Researcher: The target is a DUF7344 domain-containing protein from Natrialbaceae. Its site combines several helices, an exposed strand and nearby loops, and the binder is a nanobody.

Target sequence: MVFRCIWDMLDEIMAALANGHRRQLLVALLEHNPQEAVQTPEGVRVDGEQLANLQVEMYHNHLPRLEEAGFITWDREQHVVERGPQFEQIKPVLEVFEENANELPVDWP

Starting nanobody: QLQLVESGGGLVQAGGSMRLSCAASRNIRLPIVGWHRQAPGKQRELVAKILDGSTVYADSVKGRFTISRDNTKNTVYLQMNSLKVEDTAVYYCAAGVWVFSDSYWGQGTQVTVSS

Structure prediction before any mutation:
């Protein structure tokens, strides 16, 4: 087990927040834990490449990155994403942004 | 917190049309917004979702239903044409970061299609 001081986490927190999809997931987890991360159901047709690419990016980039930082835990078998052991470190930052959302760019989170 | 409220449901004759609306209490900043439905005795199923103009439709409604989004009114619409008795269900508006899972749900609006 490795102890990390608060300054070690700040760079990881800012890196997590540097992508819109990661911000949206983290804000969703702030309000609703856990999140289901299910795959494409049978009988559903995807018309747009953007929606298919989003699912690939979430599963292969964003979820692994957030899990490595400890902000989420991801049960690949149950398709569940939960707040991770380091979520309490990013939570106050998310709350400050949410409380001041009117002062942020319109695309926040 | 974000609240979603559906409206526009009711009774309609088979072959008819209906438009559902989903009003949000504030700007919906989640990337994916959509509609699900639950028929009596069945599990809730995806109907349609929209991300920046890209759409997903269940095979059972493709070509008949159209989802659209008006961010200036914080509203999402589901235009339902050529309705069938099988479309009878409670319709729920939902929003999230996943194509097939949602963080926020409305309370639902009943759609009943009579023959």

How do the two meet?

Modeller: The nanobody's CDR3 loop lies against target Leu25, Met58 and the loop from Gln35 to Pro41. CDR2 and the adjoining framework pair with the target backbone from Gly43 to Asp47, while CDR1 reaches the target's tail. Numbering is sequential along each chain, with no antibody scheme. All structures and binding changes here are computational predictions, not measurements.

Researcher: What happens with S101F and S103M together in CDR3?

Modeller: The pair is predicted to impair binding. Binder Ser101 hydrogen-bonds to the backbone of target Glu36, and Ser103 to target Gln35. Neither larger, nonpolar side chain suits that role, but the variant cannot be placed reliably, and neither mutation can be blamed alone.

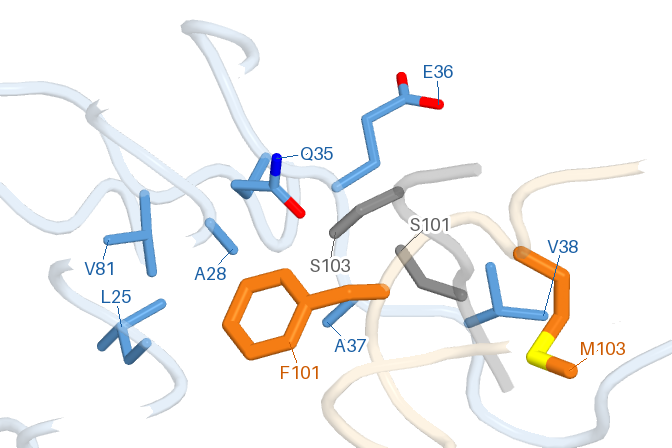
S101F and S103M near target Gln35, Glu36 and Ala37, with old side chains gray, new ones orange and target residues blue. Dashes in these pictures mark polar contacts in a single prediction; only those that persist from model to model count as bonds in the text.

Researcher: And W98Q, in the same loop?

Modeller: It is predicted to impair binding relative to the start. Binder Trp98 rests against target Leu25 and Met58 and hydrogen-bonds to the Glu36 backbone. Glutamine's placement is uncertain, but a polar amide is probably a poor partner for that hydrophobic patch.

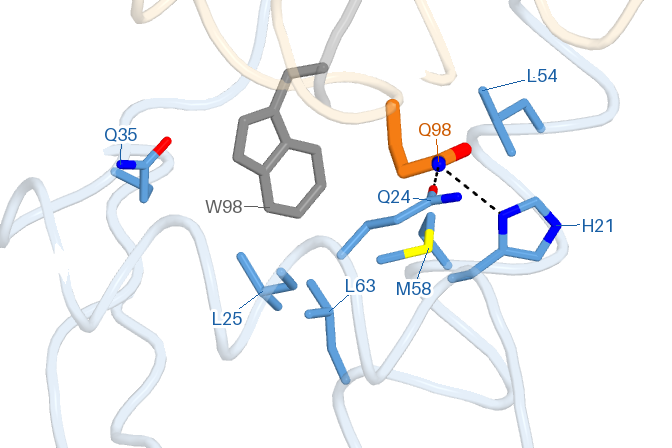
W98Q with target Leu25, Met58 and Leu63.

Researcher: How about V97S with S103N?

Modeller: Predicted binding stays about the same, so the starting design remains the current lead. In its CDR3, Val97 touches target Gln24 and Ser103 bonds to target Gln35. The variant's arrangement is too uncertain to show what the two polar replacements do instead.

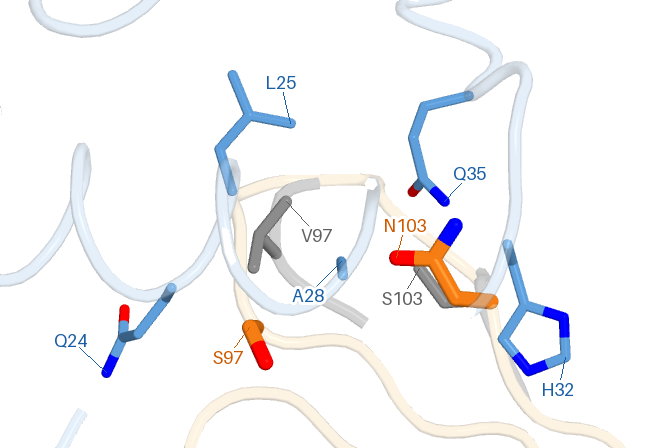
V97S and S103N laid onto the earlier design's pose, near target Gln24, Leu25 and Gln35.

Researcher: What does W98V do?

Modeller: It leaves predicted binding roughly unchanged. Valine gives up tryptophan's contacts and touches target Leu54 as the nanobody shifts. Binder Pro31 leaves target Gln24, while binder Asn27 gains hydrogen bonds to the backbone of target Val106 and Trp108, and binder Arg29 meets target Asp107. Those gains may offset the missing ring.

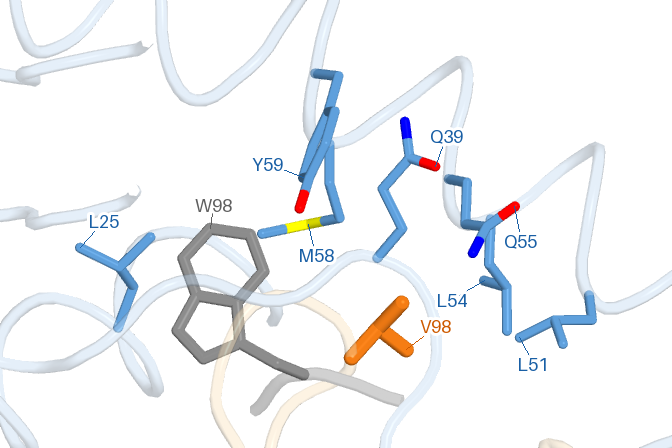
W98V among target Leu25, Leu54 and Met58.

Researcher: And W98R?

Modeller: Arginine is predicted to impair binding. No dependable structure emerges, but it would bring a charge to where tryptophan meets target Leu25 and Met58. As with glutamine, the likely cost is a water-loving group facing a nonpolar surface.

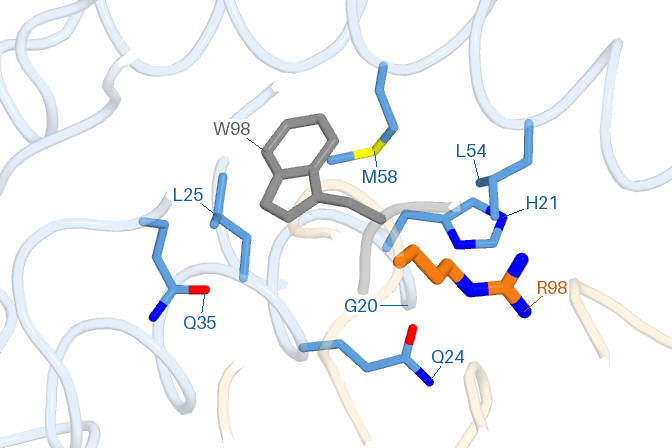
W98R laid onto the earlier design's pose, beside target Gln24, Leu25 and Met58.

Researcher: What about F100R, further along CDR3?

Modeller: This mutation is predicted to impair binding. Binder Phe100 nestles against target Val38, Gln39, Pro41 and Gln55. Arginine's broad, charged tip may fit there less well than the ring, though its own contacts are unresolved.

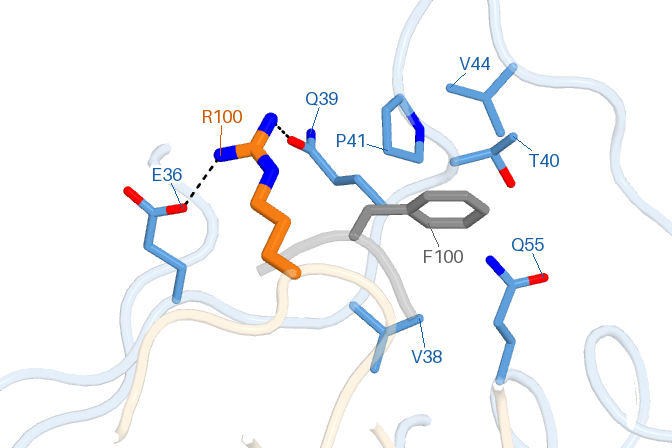
F100R with target Val38, Gln39, Pro41 and Gln55.

Researcher: How does S103F fare?

Modeller: It is predicted to impair binding. Phenylalanine lacks the hydroxyl with which binder Ser103 bonds to target Gln35, and it needs much more room. Crowding is plausible, but the variant's geometry is too doubtful to confirm it.

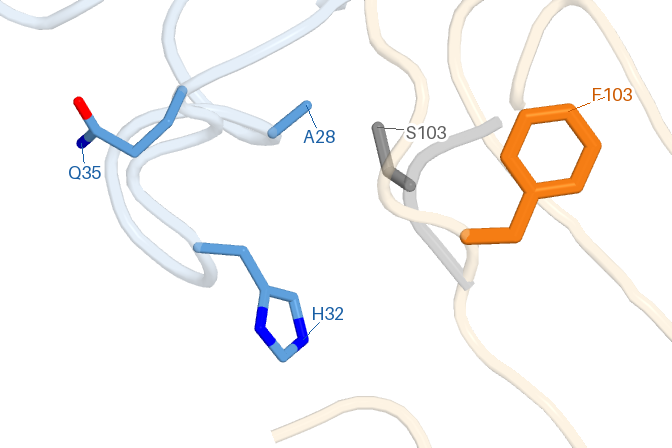
S103F beside target Ala28, His32 and Gln35.

Researcher: And Y104P, next door?

Modeller: Proline here is predicted to impair binding. Binder Tyr104 only grazes target Glu31, so that contact explains little, and the variant has no clear placement. Proline restricts the backbone and might distort the end of CDR3.

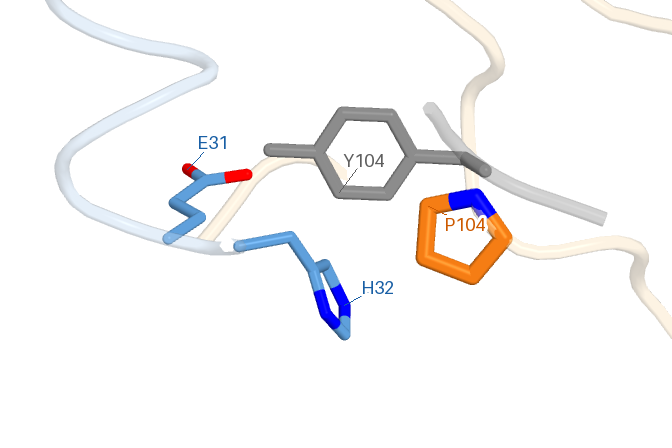
Y104P near target Glu31 and His32.

Researcher: What does S103N do by itself?

Modeller: Binding is predicted to hold steady. The bond to target Gln35 disappears and asparagine finds no lasting partner, while binder Arg29 gains contact with target Val106. That bond therefore seems dispensable, suggesting that phenylalanine's problem is its bulk or nonpolar character.

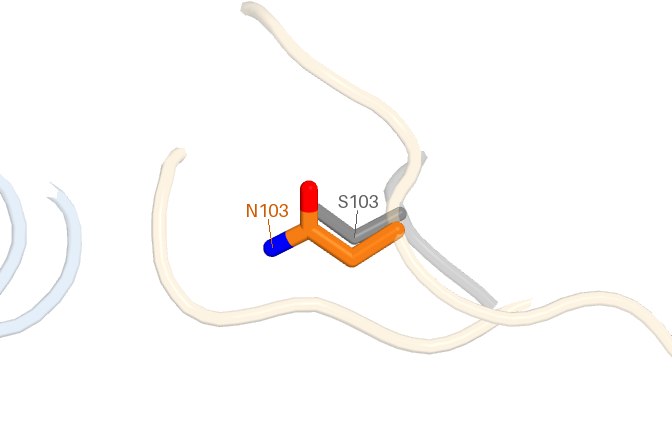
S103N with the old binder laid onto the new pose and no target residue close enough to draw.

Researcher: What about W98F?

Modeller: It is predicted to improve binding, and this variant becomes the current lead. Phenylalanine loses tryptophan's hydrogen bond to target Glu36 but keeps Leu25 and Met58 and adds Ala37, Tyr59 and Leu63. In CDR2, binder Leu51 gains target Gln50 and Leu54, and binder Asp52 also meets Gln50. The smaller, wholly nonpolar ring seems to settle better into the pocket, outweighing the lost bond.

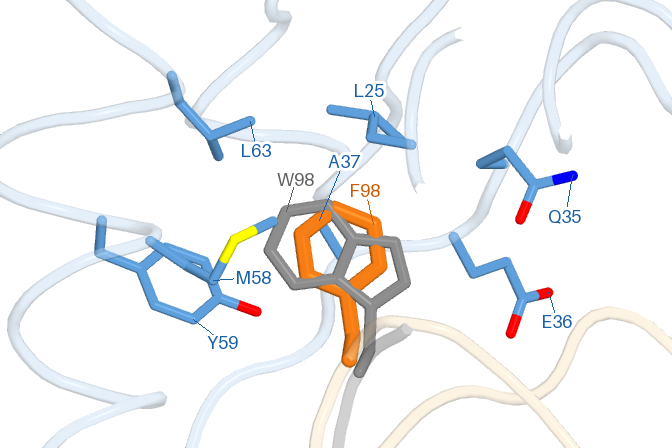
W98F among target Leu25, Ala37, Met58, Tyr59 and Leu63.

Researcher: On that background, what comes of L30G in CDR1 with Y57D in CDR2?

Modeller: Together they are predicted to improve binding, and both are carried forward. Binder Leu30 has no stable target contact, whereas glycine brushes target Gln24. Binder Tyr57 only skims target Val44 and Arg45 in the W98F design, while aspartate pairs backbone to backbone with Arg45. Binder Arg26 gains a salt bridge to target Glu98, and Asn27 a bond to the backbone of target Trp108, though binder Arg29, Leu51 and Ser101 lose contacts. Glycine may let CDR1 rearrange, and aspartate may suit the nearby arginine, but their contributions cannot be separated.

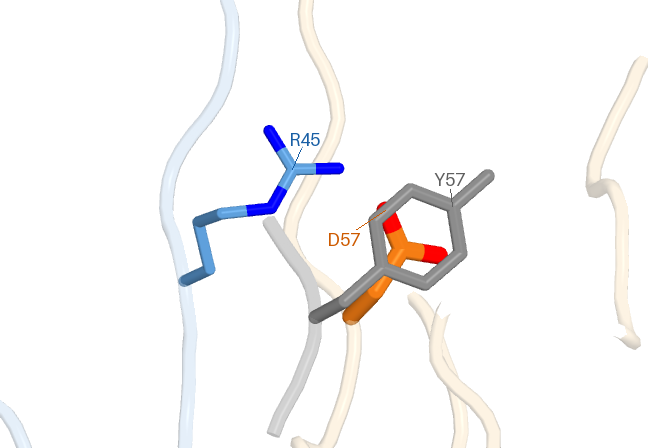
Y57D beside target Arg45.

Researcher: And V97A in CDR3?

Modeller: Alanine is predicted to improve binding and joins the current lead. It touches target Gln24 and Leu25 just as valine does. Binder Pro31 gains contact with Gln24, while binder Arg26 loses a salt bridge to target Glu31. A smaller side chain may let the neighbouring loops seat more comfortably.

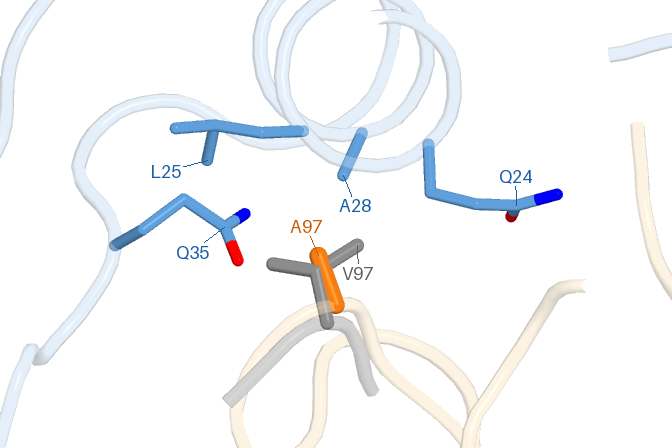
V97A with target Gln24, Leu25, Ala28 and Gln35.

Researcher: What is the effect of R26T in CDR1?

Modeller: It is predicted to impair binding. Binder Arg26 forms a salt bridge with target Glu98, whereas short, neutral threonine makes no persistent contact. Binder Val99 also loses target Gln55. The charge pair probably helps anchor CDR1.

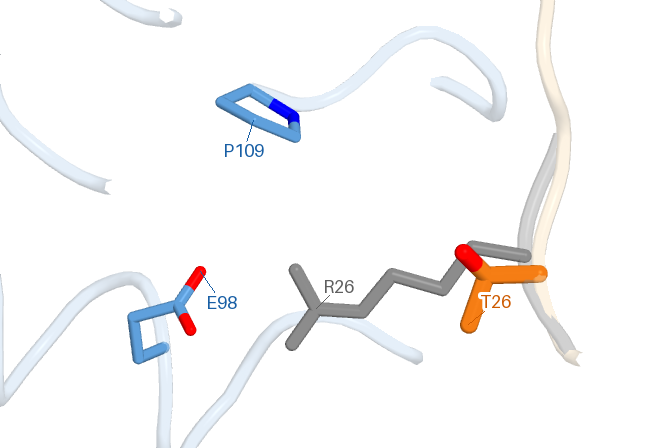
R26T near target Glu98 and Pro109.

Researcher: How about F98L with Y104K?

Modeller: Predicted binding is about level with the current lead, so neither is kept. Leucine retains target Leu25, Ala37 and Met58 but loses Gln35 and Leu63. Lysine makes a salt bridge with target Glu31, replacing tyrosine's hydrogen bond to it and contact with His32. Elsewhere, binder Leu51 gains contact while Asn27, Ser54 and Phe100 lose some. Both mutations may be tolerated, or their effects may cancel.

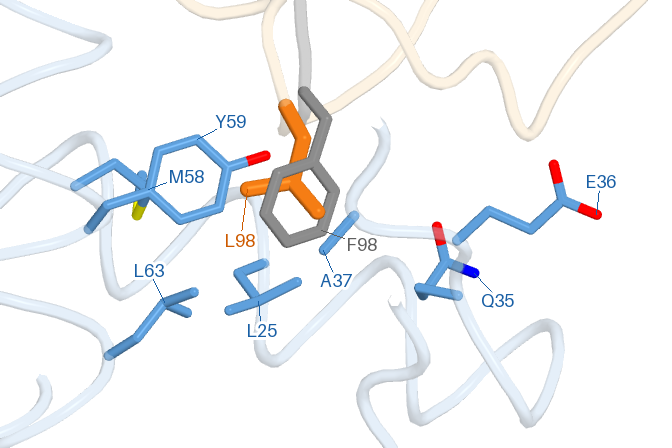
F98L among target Leu25, Ala37, Met58 and Leu63.

Researcher: And G30F in CDR1 with V56D in CDR2?

Modeller: That combination is predicted to impair binding severely. Binder Gly30 lightly touches target Gln24, and Val56 sits against target Val44 and Val46. The variant cannot be positioned with confidence. A charge against those valines could be costly, as could a bulky ring replacing flexible glycine, and either might dominate.

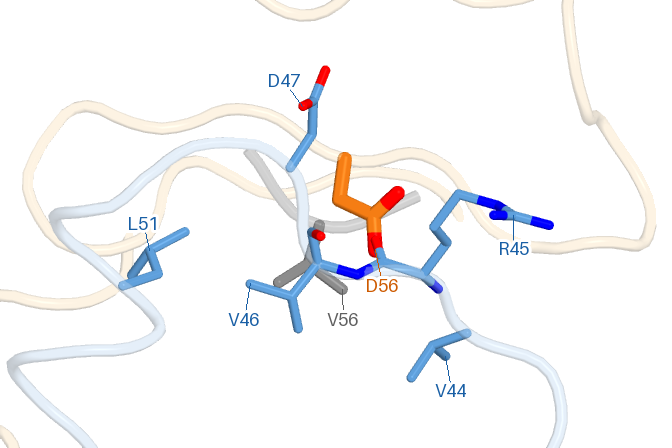
V56D laid onto the earlier design's pose, near target Val44, Val46 and Asp47.

Researcher: What does K49Y do in CDR2?

Modeller: It is predicted to impair binding greatly. Binder Lys49 scarcely reaches target Leu51 and tyrosine has no lasting partner, so direct contacts do not explain the size of the effect. Elsewhere, binder Ile32 loses target Leu51, binder Ser54 loses bonds to the backbone of target Asp47 and Gly48, and binder Asp57 comes close to the similarly charged Asp47. Lysine may support this region's shape or charge balance.

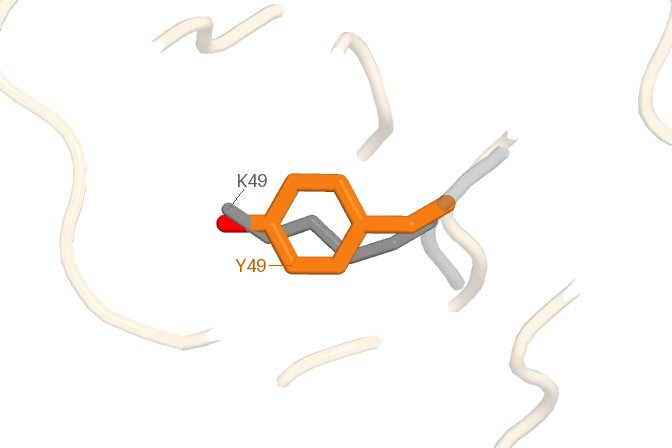
K49Y, with no target residue near enough to be shown.

Researcher: What about V56F with F100S?

Modeller: These are predicted to impair binding. At binder position 56, phenylalanine keeps target Val44 but trades Val46 for Arg45. At position 100, serine keeps target Pro41 and bonds to the Val38 backbone, but gives up the ring's contacts with Thr40, Val44 and Gln55. Binder Ser54 also loses hydrogen bonds. Gains elsewhere, including a salt bridge from binder Lys62 to target Asp47, apparently fall short, and either mutation could be responsible.

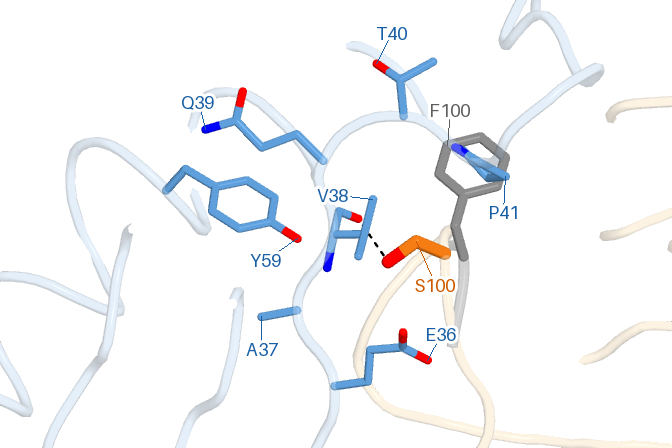
F100S with target Val38, Thr40 and Pro41.

Researcher: And N27F with F100N?

Modeller: This pairing is predicted to impair binding. In CDR1, phenylalanine touches target Val106 and Asp107 but cannot reproduce asparagine's hydrogen bonds to the backbone of Val106 and Trp108. In CDR3, Asn100 keeps only target Pro41 from the ring's partners. Lost hydrogen bonding and reduced packing may both contribute.

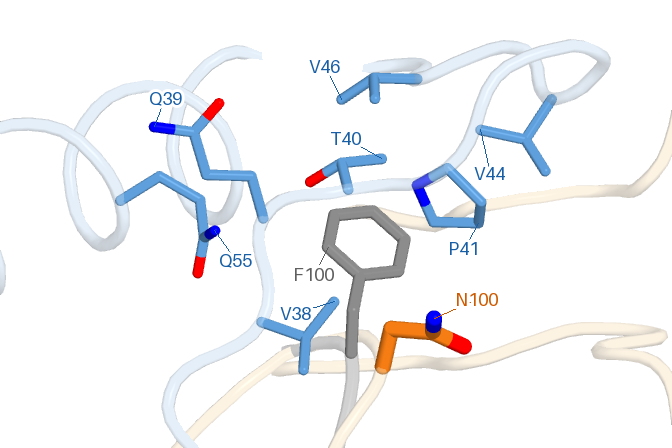
F100N near target Thr40, Pro41, Val44 and Gln55.

Researcher: How does F100K compare?

Modeller: It makes little difference to predicted binding and is not kept. Lysine retains target Pro41 and exchanges Thr40, Val44 and Gln55 for Glu36 and Val38. Binder Ser54 gains hydrogen bonds with target Glu49 and Gln50, while binder Gln1, Asn27 and Ile32 lose contacts. Lysine's slender hydrocarbon stem may partly replace the ring. Arginine's poorer result comes on the starting background, so the two are not directly comparable.

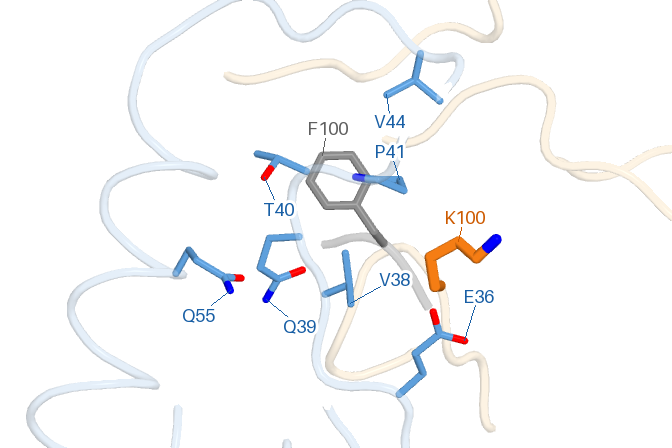
F100K beside target Glu36, Val38 and Pro41.

Researcher: Which design comes out best overall?

Modeller: The one carrying L30G, Y57D, V97A and W98F. These are predicted to improve binding greatly over the start, with moderate confidence in the modelled interface.

Final nanobody: QLQLVESGGGLVQAGGSMRLSCAASRNIRGPIVGWHRQAPGKQRELVAKILDGSTVDADSVKGRFTISRDNTKNTVYLQMNSLKVEDTAVYYCAAGAFVFSDSYWGQGTQVTVSS

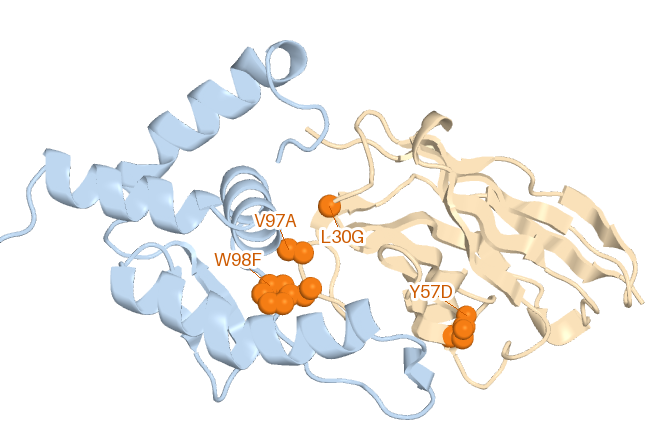
The whole final complex, with the target pale blue, the binder pale orange and side chains that differ from the start as orange spheres.

Researcher: So what does this target want from a binder?

Modeller: The predictions favor a hydrophobic side chain at binder position 98, with phenylalanine the best supported, against target Leu25, Ala37, Met58 and Leu63. Beside it they favor a small alanine at 97 and, at 100, a side chain that can lie along the target loop around Pro41, either phenylalanine or, in the final background, lysine.

Along the target strand, they favor backbone pairing through binder positions 55, 57 and 59, with Val56 against the target's valines, Ser54 supplying hydrogen bonds and Lys49 retained despite its slight contact. In CDR1, they favor Arg26 opposite target Glu98 and probably Asn27 against the tail's backbone. Binder Gly30 and Asp57 are supported only as a pair.

They argue against glutamine or arginine at binder position 98, arginine at 100, a bulky nonpolar residue at 103, proline at 104, threonine at 26 and especially tyrosine at 49. Short polar residues at 100, aspartate at 56 and phenylalanine at 30 also look risky, though that evidence comes only from combined mutations.